# Shaping an antibody against a FeoA family protein

The target was a FeoA family protein from Alphaproteobacteria: MTARICLGDTPCGFCGTIAAITVDGAHNGIPPAEIERRLLELGFVEGARVEVLHEGPVGKDPIAVRVDNATIALRRREAMSILVV

The starting antibody Fv, numbered sequentially along each chain: VH: QVQLVQSGAEVKKPGASVKVSCKASGYYFDYYAISWVRQAPGQGIEWMGWINPEDGDTNYAQKVQGRVTMTTDRSTSTAYMDLRSLRSDDTAVYYCARSTIAEVAVGPRILITDVWGQGTTVTVSS VL: DVVMTQSPLSLPVTLGQPASISCRSSQSLDKGGGNLVLNWFQQRPGQSPRRLIYKISKRSSGVPDRFSGSGSGTDFTLKISRVEAEDVGFYYCMQTLQSPHTFGGGTKVEIK

Computed backbone of the complex, before any changes:
């Protein structure tokens, strides 16, 4: 019983697995295909392990996320497109 | 279809300036950096710098620091590289390239370059 | 500066035979950027470069599976399992771990 949640809603210390990249059409003028391409190139693919290592002081943003042997800084709004279990 | 189309060839005298344009199409211009590199005749590829259209941030190679200005016009999806005080060893083909910006938690931004423009030949001769 | 040293500089190859190109960095690339920092580009005669491999080993869209990349630390390799006539040209590795971004000196692949 593992609910899918958005990585952008996870707390510091979260560890999980990417279940899907889900980009809807309401992304401030940025086409979904562009967002998906960027996330895939950074290593955010289905089945990848992710860990939220740190969060920023203002609004708990950005988050530092370990994925594919790199530690990427993401804004939580960017991470909303990443579903995890 | 992602495309970067650069301005035409230029012939300049030493001491002049050149401004190369790079018109982007087929993607959301602000979401990617534009990198600039050059390739002197018969030589390898030398990185010159990059600009992020979203926030105007730039990073210039030390070799051209002080002589180069990179800018963008977000309304026309066009990047510009202005190189001043030209010397004969600035003769090269200049390329713009689209780069995905990876923000890393520790260290400088990482760029992943994928699409290149067709190149602009700049010849600096007396 | 991170110096990228490619070998060989010239690589004459018989059609259908394998080719291997080495790229060595003056510093380890195993830092916070992980595999993101090492890429390979192909420049065919008279053309602009195109990306072949990114993230050390990931083929770009449209790149044939005869191209593969591998390596870690300071040692990286691009392989072509069976060279075809269209593979003639220059091949460059590039690091983006730190500024200035640097390319290897290039390897010219040609058919003998």
């Amino acid at each position: 019983m593992t609910a899918r949640i958005c990585l952008g809603d996870t707390p510091c210390g979260f560890c999980g697995t990417i279940a899907a990249i889900t980009v809807d059409g309401a992304h401030n003028g940025i086409p979904p295909a562009e967002i998906e391409r960027r996330l895939l190139e950074l290593g955010f693919v289905e089945g990848a392990r992710v860990e939220v290592l740190h969060e920023g002081p203002v609004g708990k943003d950005p988050i530092a996320v370990r994925v594919d042997n790199a530690t990427i800084a993401l804004r939580r709004r960017e991470a909303m497109s990443i579903l995890v279990v | 279809q992602v495309q970067l189309v650069q301005s035409g060839a230029e012939v300049k005298k030493p001491g002049a300036s050149v401004k190369v344009s790079c018109k982007a199409s087929g993607y959301y211009f602000d979401y990617y950096a534009i990198s600039w590199v050059r390739q002197a005749p018969g030589q390898g590829i030398e990185w010159m710098g990059w600009i992020n259209p979203e926030d105007g941030d730039t990073n210039y190679a030390q070799k051209v620091q002080g002589r180069v200005t990179m800018t963008t016009d977000r309304s026309t999806s066009t990047a510009y590289m202005d190189l001043r005080s030209l010397r004969s060893d600035d003769t090269a083909v200049y390329y713009c390239a689209r780069s995905t910006i990876a923000e890393v938690a520790v260290g400088p931004r990482i760029l992943i370059t994928d699409v290149w423009g067709q190149g602009t030949t700049v010849t600096v001769s007396s | 500066d991170v110096v990228m040293t490619q070998s060989p500089l010239s690589l004459p190859v018989t059609l259908g035979q394998p080719a291997s190109i080495s790229c060595r960095s003056s510093q380890s690339l195993d830092k916070g950027g992980g595999n993101l920092v090492l890429n390979w580009f192909q420049q065919r005669p008279g053309q602009s470069p195109r990306r072949l491999i990114y993230k050390i080993s990931k083929r770009s869209s449209g790149v044939p599976d005869r191209f593969s990349g591998s390596g870690s630390g300071t040692d990286f390799t691009l392989k072509i399992s069976r060279v075809e006539a269209e593979d003639v040209g220059f091949y460059y590795c590039m690091q983006t771990l730190q500024s200035p971004h640097t390319f290897g000196g290039g390897t010219k692949v040609e058919i003998k």

Every structure and outcome here was predicted by computer, not measured in a lab.

## The CDR1 loops

The first design changed light G to D at position 32, G to A at 33 and H to D at 101, which was predicted to lower binding. Both glycines had grazed target A70, while H101 had no steady contact. The variant could not be placed reliably, perhaps because the glycines' small size or flexibility mattered.

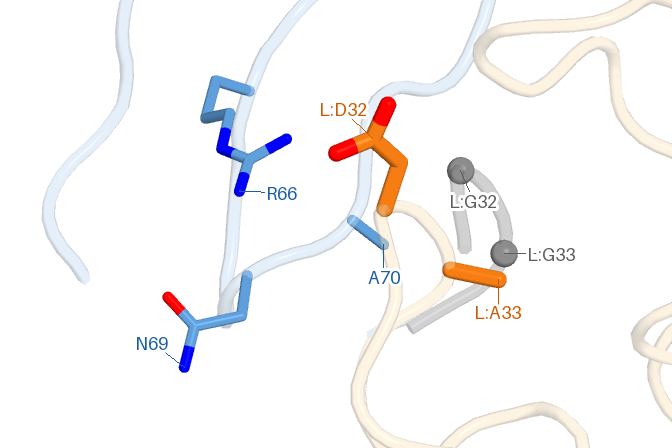
Light G to D at 32 and G to A at 33 near target R66, N69 and A70, with old side chains gray, new ones orange and target residues blue. Only one of the repeated predictions is pictured each time, with dashes for its possible hydrogen bonds; only those that persist from model to model count as bonds in the text.

Changing heavy Y to H at position 31, heavy R to K at 98 and light G to N at 32 came out far behind the start in the predictions. Heavy Y31 had covered target I30, E34, I35 and R38, and heavy R98 had sat near the similarly charged target R37. No convincing complex formed, with the loss of the broad tyrosine ring one possible cause.

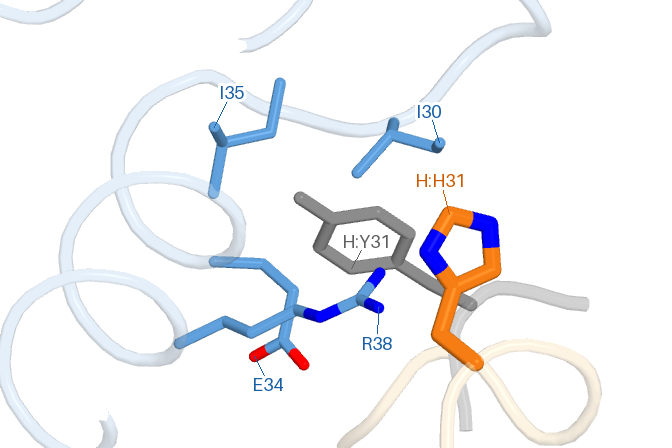
Heavy Y to H at 31, beside target I30, E34, I35 and R38.

With heavy Y to N at position 28 alone, modelled engagement faded sharply. The tyrosine had rested on the target's G29, I30 and P31, and without it the antibody's placement became uncertain. A small polar amide probably could not cover that loop.

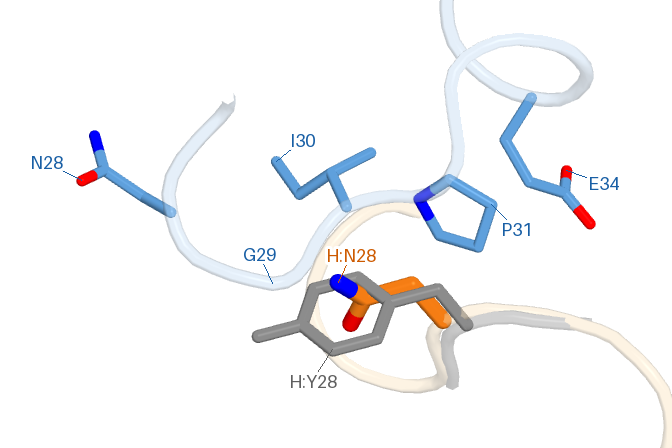
Heavy Y to N at 28, overlaid on the earlier pose near target G29, I30 and P31.

## Along the target's helix

Introducing heavy Y to M at position 27 and I to L at 112 raised predicted binding. Position 27 only brushed target E34 before and after, but leucine settled against target E41, which isoleucine had merely skimmed. Heavy Y28 gained a backbone hydrogen bond to target E34, while target R37 gained packing from heavy Y32 and a hydrogen bond from heavy T100. Neither mutation was tested alone, and both were carried forward in what became the current lead.

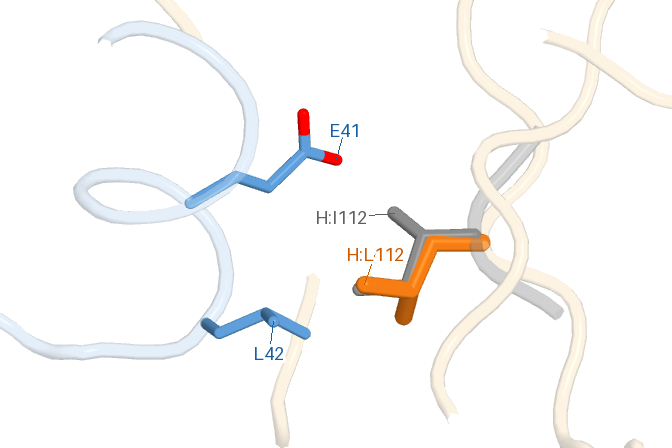
Heavy I to L at 112, beside target E41 and L42.

A design with heavy Y to H at position 28, heavy Y to V at 32 and light K to I at 55 was predicted to fall far behind the current lead. Besides replacing the Y28 ring, it removed heavy Y32, which had hydrogen-bonded to target E34 and R37, and light K55, which had formed a salt bridge with target D68. Valine and isoleucine side chains can do neither job, and no reliable arrangement emerged.

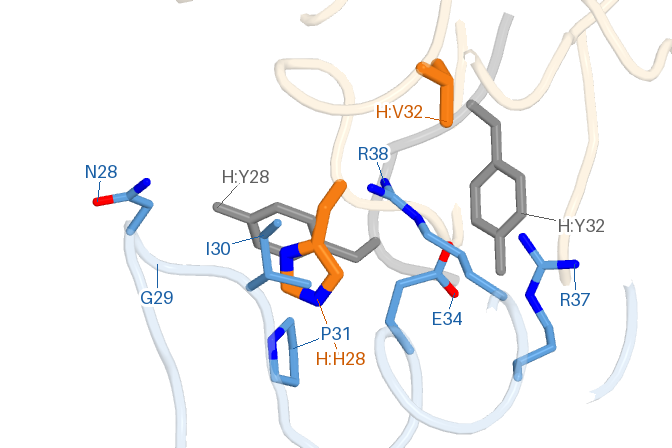
Heavy Y to H at 28 and Y to V at 32, near target P31, E34 and R37.

Computed engagement also dropped steeply with heavy D to Q at position 114, light G to S at 34 and light K to I at 55. Heavy D114 had paired with target R37 despite lying near the negative E41, and light G34 had grazed target N69. The complex became uncertain, suggesting that losing the D114 and K55 salt bridges may have outweighed any relief from repulsion.

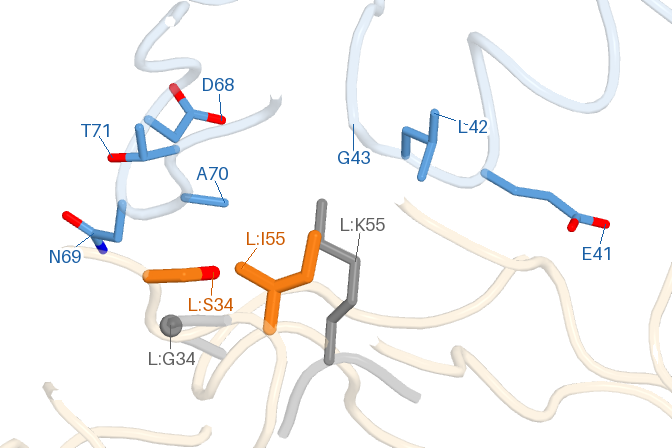
Light K to I at 55 and G to S at 34, near target L42, D68 and N69.

Introducing heavy Y to R at position 31, heavy R to A at 98 and light Y to F at 54 greatly lowered predicted binding. Alanine removed a positive charge near target R37, but arginine added one where heavy Y31 had met target R38. Light Y54, which had leaned on target E41, lost its hydroxyl. With no dependable structure, these effects could not be separated.

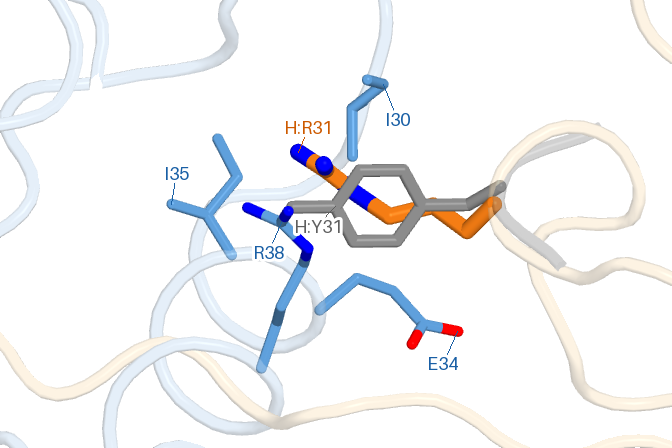
Heavy Y to R at 31, overlaid on the earlier pose near target I30, E34, I35 and R38.

Heavy L to P at position 112 came out behind the current lead in the predictions. Proline did not keep leucine's contact with target E41, plausibly because its ring reached less far. Light N35 also lost its packing against target N69, and light K58 its salt bridge with target D68.

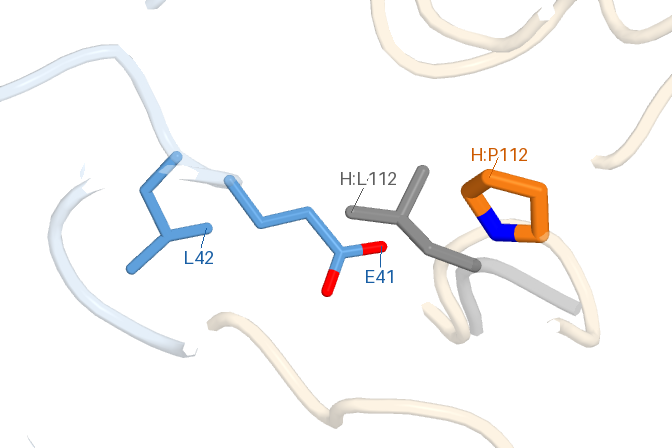
Heavy L to P at 112, beside target E41 and L42.

With heavy Y to P at position 32, light N to F at 35 and light Y to N at 54, modelled engagement weakened severely. These mutations removed heavy Y32's hydrogen-bonding group, the light N35 amide that had bonded to target D68's backbone, and the light Y54 ring against target E41. The antibody found no clear seat, and any of these losses could have contributed.

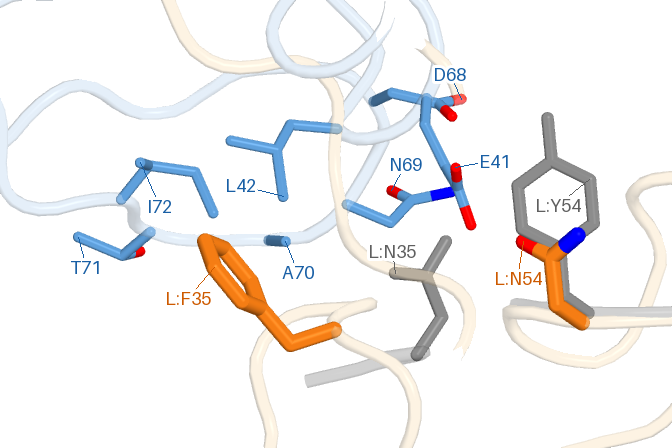
Light N to F at 35 and Y to N at 54, overlaid on the earlier pose near target E41, D68 and N69.

## The target's strands and loops

Introducing heavy A to H at position 105 left predicted binding about the same. Histidine kept the backbone hydrogen bond to target T71 but traded packing there for contact with target H54 and A64. The exchange was apparently even, and the current lead kept alanine.

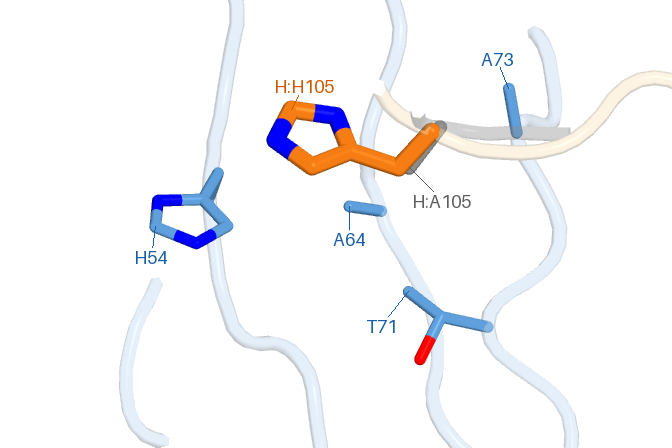
Heavy A to H at 105, among target H54, A64, T71 and A73.

Light G to P at position 34 was predicted to trail the current lead. Glycine had brushed target N69, whereas proline pressed against target A70. The contacts did not explain the decline, though proline may have constrained the loop unfavorably.

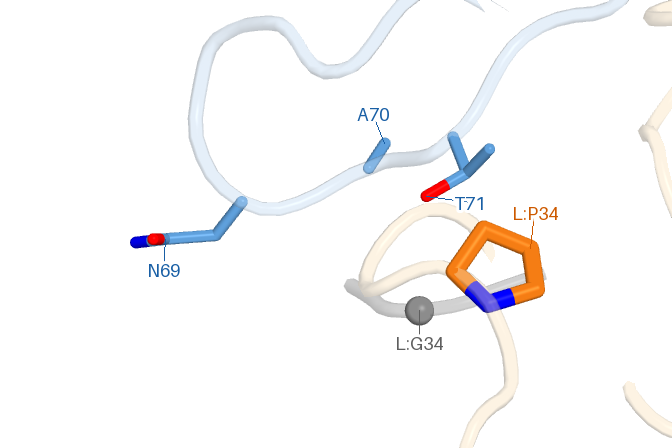
Light G to P at 34, beside target N69, A70 and T71.

With heavy Y to K at position 28 and Y to S at 32, computed engagement fell sharply. The two rings had spanned the target from its G29–P31 loop to E34 and R37. A flexible lysine and a short serine presumably could not fill that space, and no trustworthy placement was found.

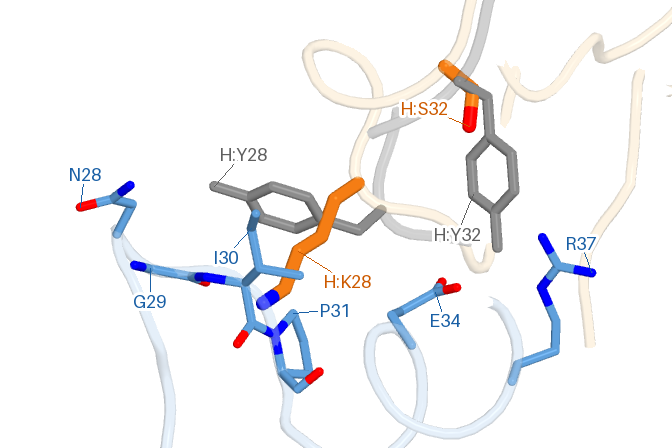
Heavy Y to K at 28 and Y to S at 32, overlaid on the earlier pose near target P31, E34 and R37.

Introducing heavy A to P at position 105 raised predicted binding, and this design became the current lead. Proline, which has no backbone NH, gave up alanine's hydrogen bond to target T71 but nestled against both T71 and A64. Meanwhile, light G33 gained a backbone hydrogen bond with target T71. Histidine had also reached A64 without benefit, so the gain may have come from a stiffer loop or the new light-chain bond.

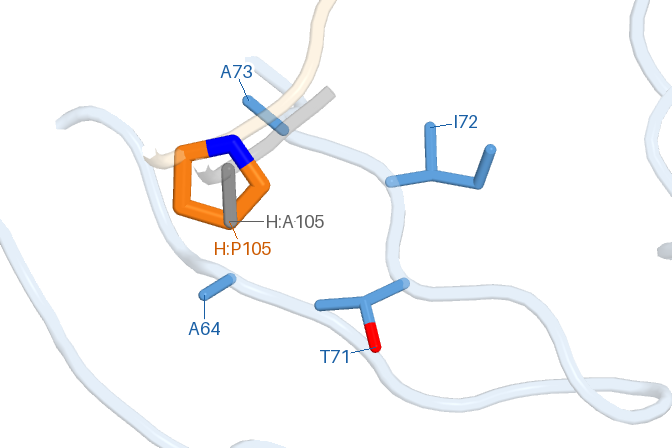
Heavy A to P at 105, beside target A64, T71, I72 and A73.

A design with heavy N to D at position 52, P to I at 53 and E to Q at 103 came out ahead in the predictions and replaced the current lead. Positions 52 and 53 had no consistent target contact before or after, and 103 kept its backbone hydrogen bond with target A73. The contacts therefore left this gain unexplained.

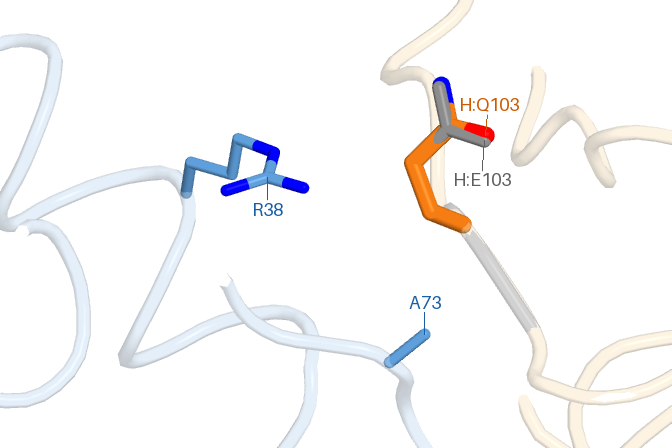
Heavy E to Q at 103, near target R38 and A73.

## Around target E34

With heavy Y to I at position 28, modelled engagement faded steeply. Tyrosine had lain across target G29, I30, P31 and E34 and made a backbone hydrogen bond to E34, while isoleucine reached only P31. Together with the asparagine result, this suggested that the site needed the ring's breadth, which hydrophobicity alone could not replace.

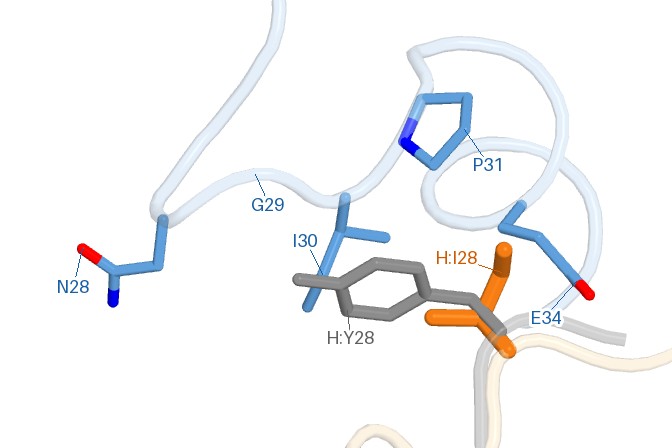
Heavy Y to I at 28, beside target G29, I30, P31 and E34.

Introducing heavy Y to F at position 32, light L to V at 36 and light K to D at 58 greatly lowered predicted binding. Phenylalanine still lay against target E34 and R37 but lacked the hydroxyl to hydrogen-bond with them. Valine only skimmed target A70, where leucine had covered A70 and I72, and aspartate lost lysine's salt bridge with target D68. Heavy A102 gained contact with target L42, but heavy Y28 let go of target E34, and heavy T100 of target R38. No single mutation could be blamed.

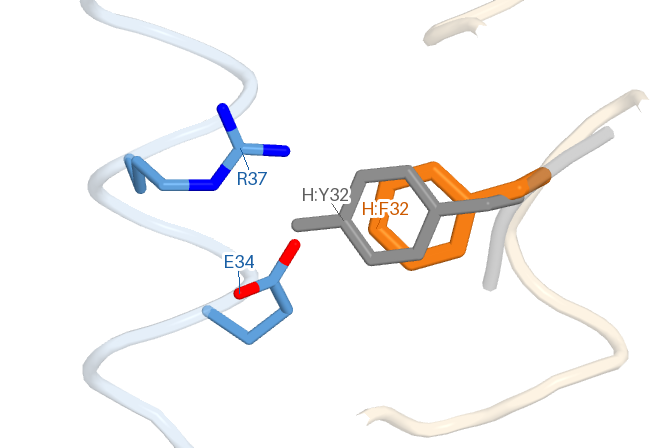
Heavy Y to F at 32, beside target E34 and R37.

## The whole interface

The best design carried five heavy-chain mutations: Y to M at position 27, N to D at 52, P to I at 53, E to Q at 103 and A to P at 105, along with a sixth, I to L at 112. It had a confidently modelled interface and was predicted to bind far better than the start.

Its sequence: VH: QVQLVQSGAEVKKPGASVKVSCKASGMYFDYYAISWVRQAPGQGIEWMGWIDIEDGDTNYAQKVQGRVTMTTDRSTSTAYMDLRSLRSDDTAVYYCARSTIAQVPVGPRILLTDVWGQGTTVTVSS VL: DVVMTQSPLSLPVTLGQPASISCRSSQSLDKGGGNLVLNWFQQRPGQSPRRLIYKISKRSSGVPDRFSGSGSGTDFTLKISRVEAEDVGFYYCMQTLQSPHTFGGGTKVEIK

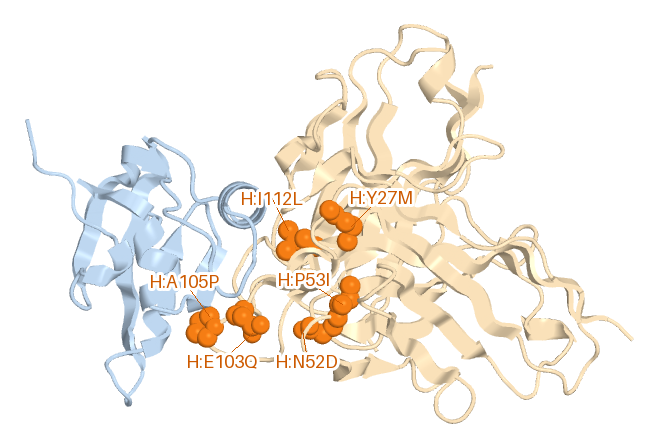
The final complex, with the target pale blue, the binder pale orange and side chains that differ from the start shown as orange spheres.

The predictions favored tyrosines at heavy 28, 31 and 32, spread over the target's helix and the loop before it. The evidence was cleanest at 28, since the other two were only changed alongside other mutations. In heavy CDR3, they favored proline at 105 against target A64 and T71, and leucine over proline at 112. The backbone bond from heavy 103 to target A73 held with either glutamate or glutamine.

On the light chain, the favored design kept leucine at 36 against target A70 and I72, arginine at 51 facing target E41, and lysines at 55 and 58 facing target D68. The predictions argued against replacing the three tyrosines, against putting proline at light 34 or heavy 112 and, less directly, against removing salt bridges or swapping out the glycines at light 32 and 33.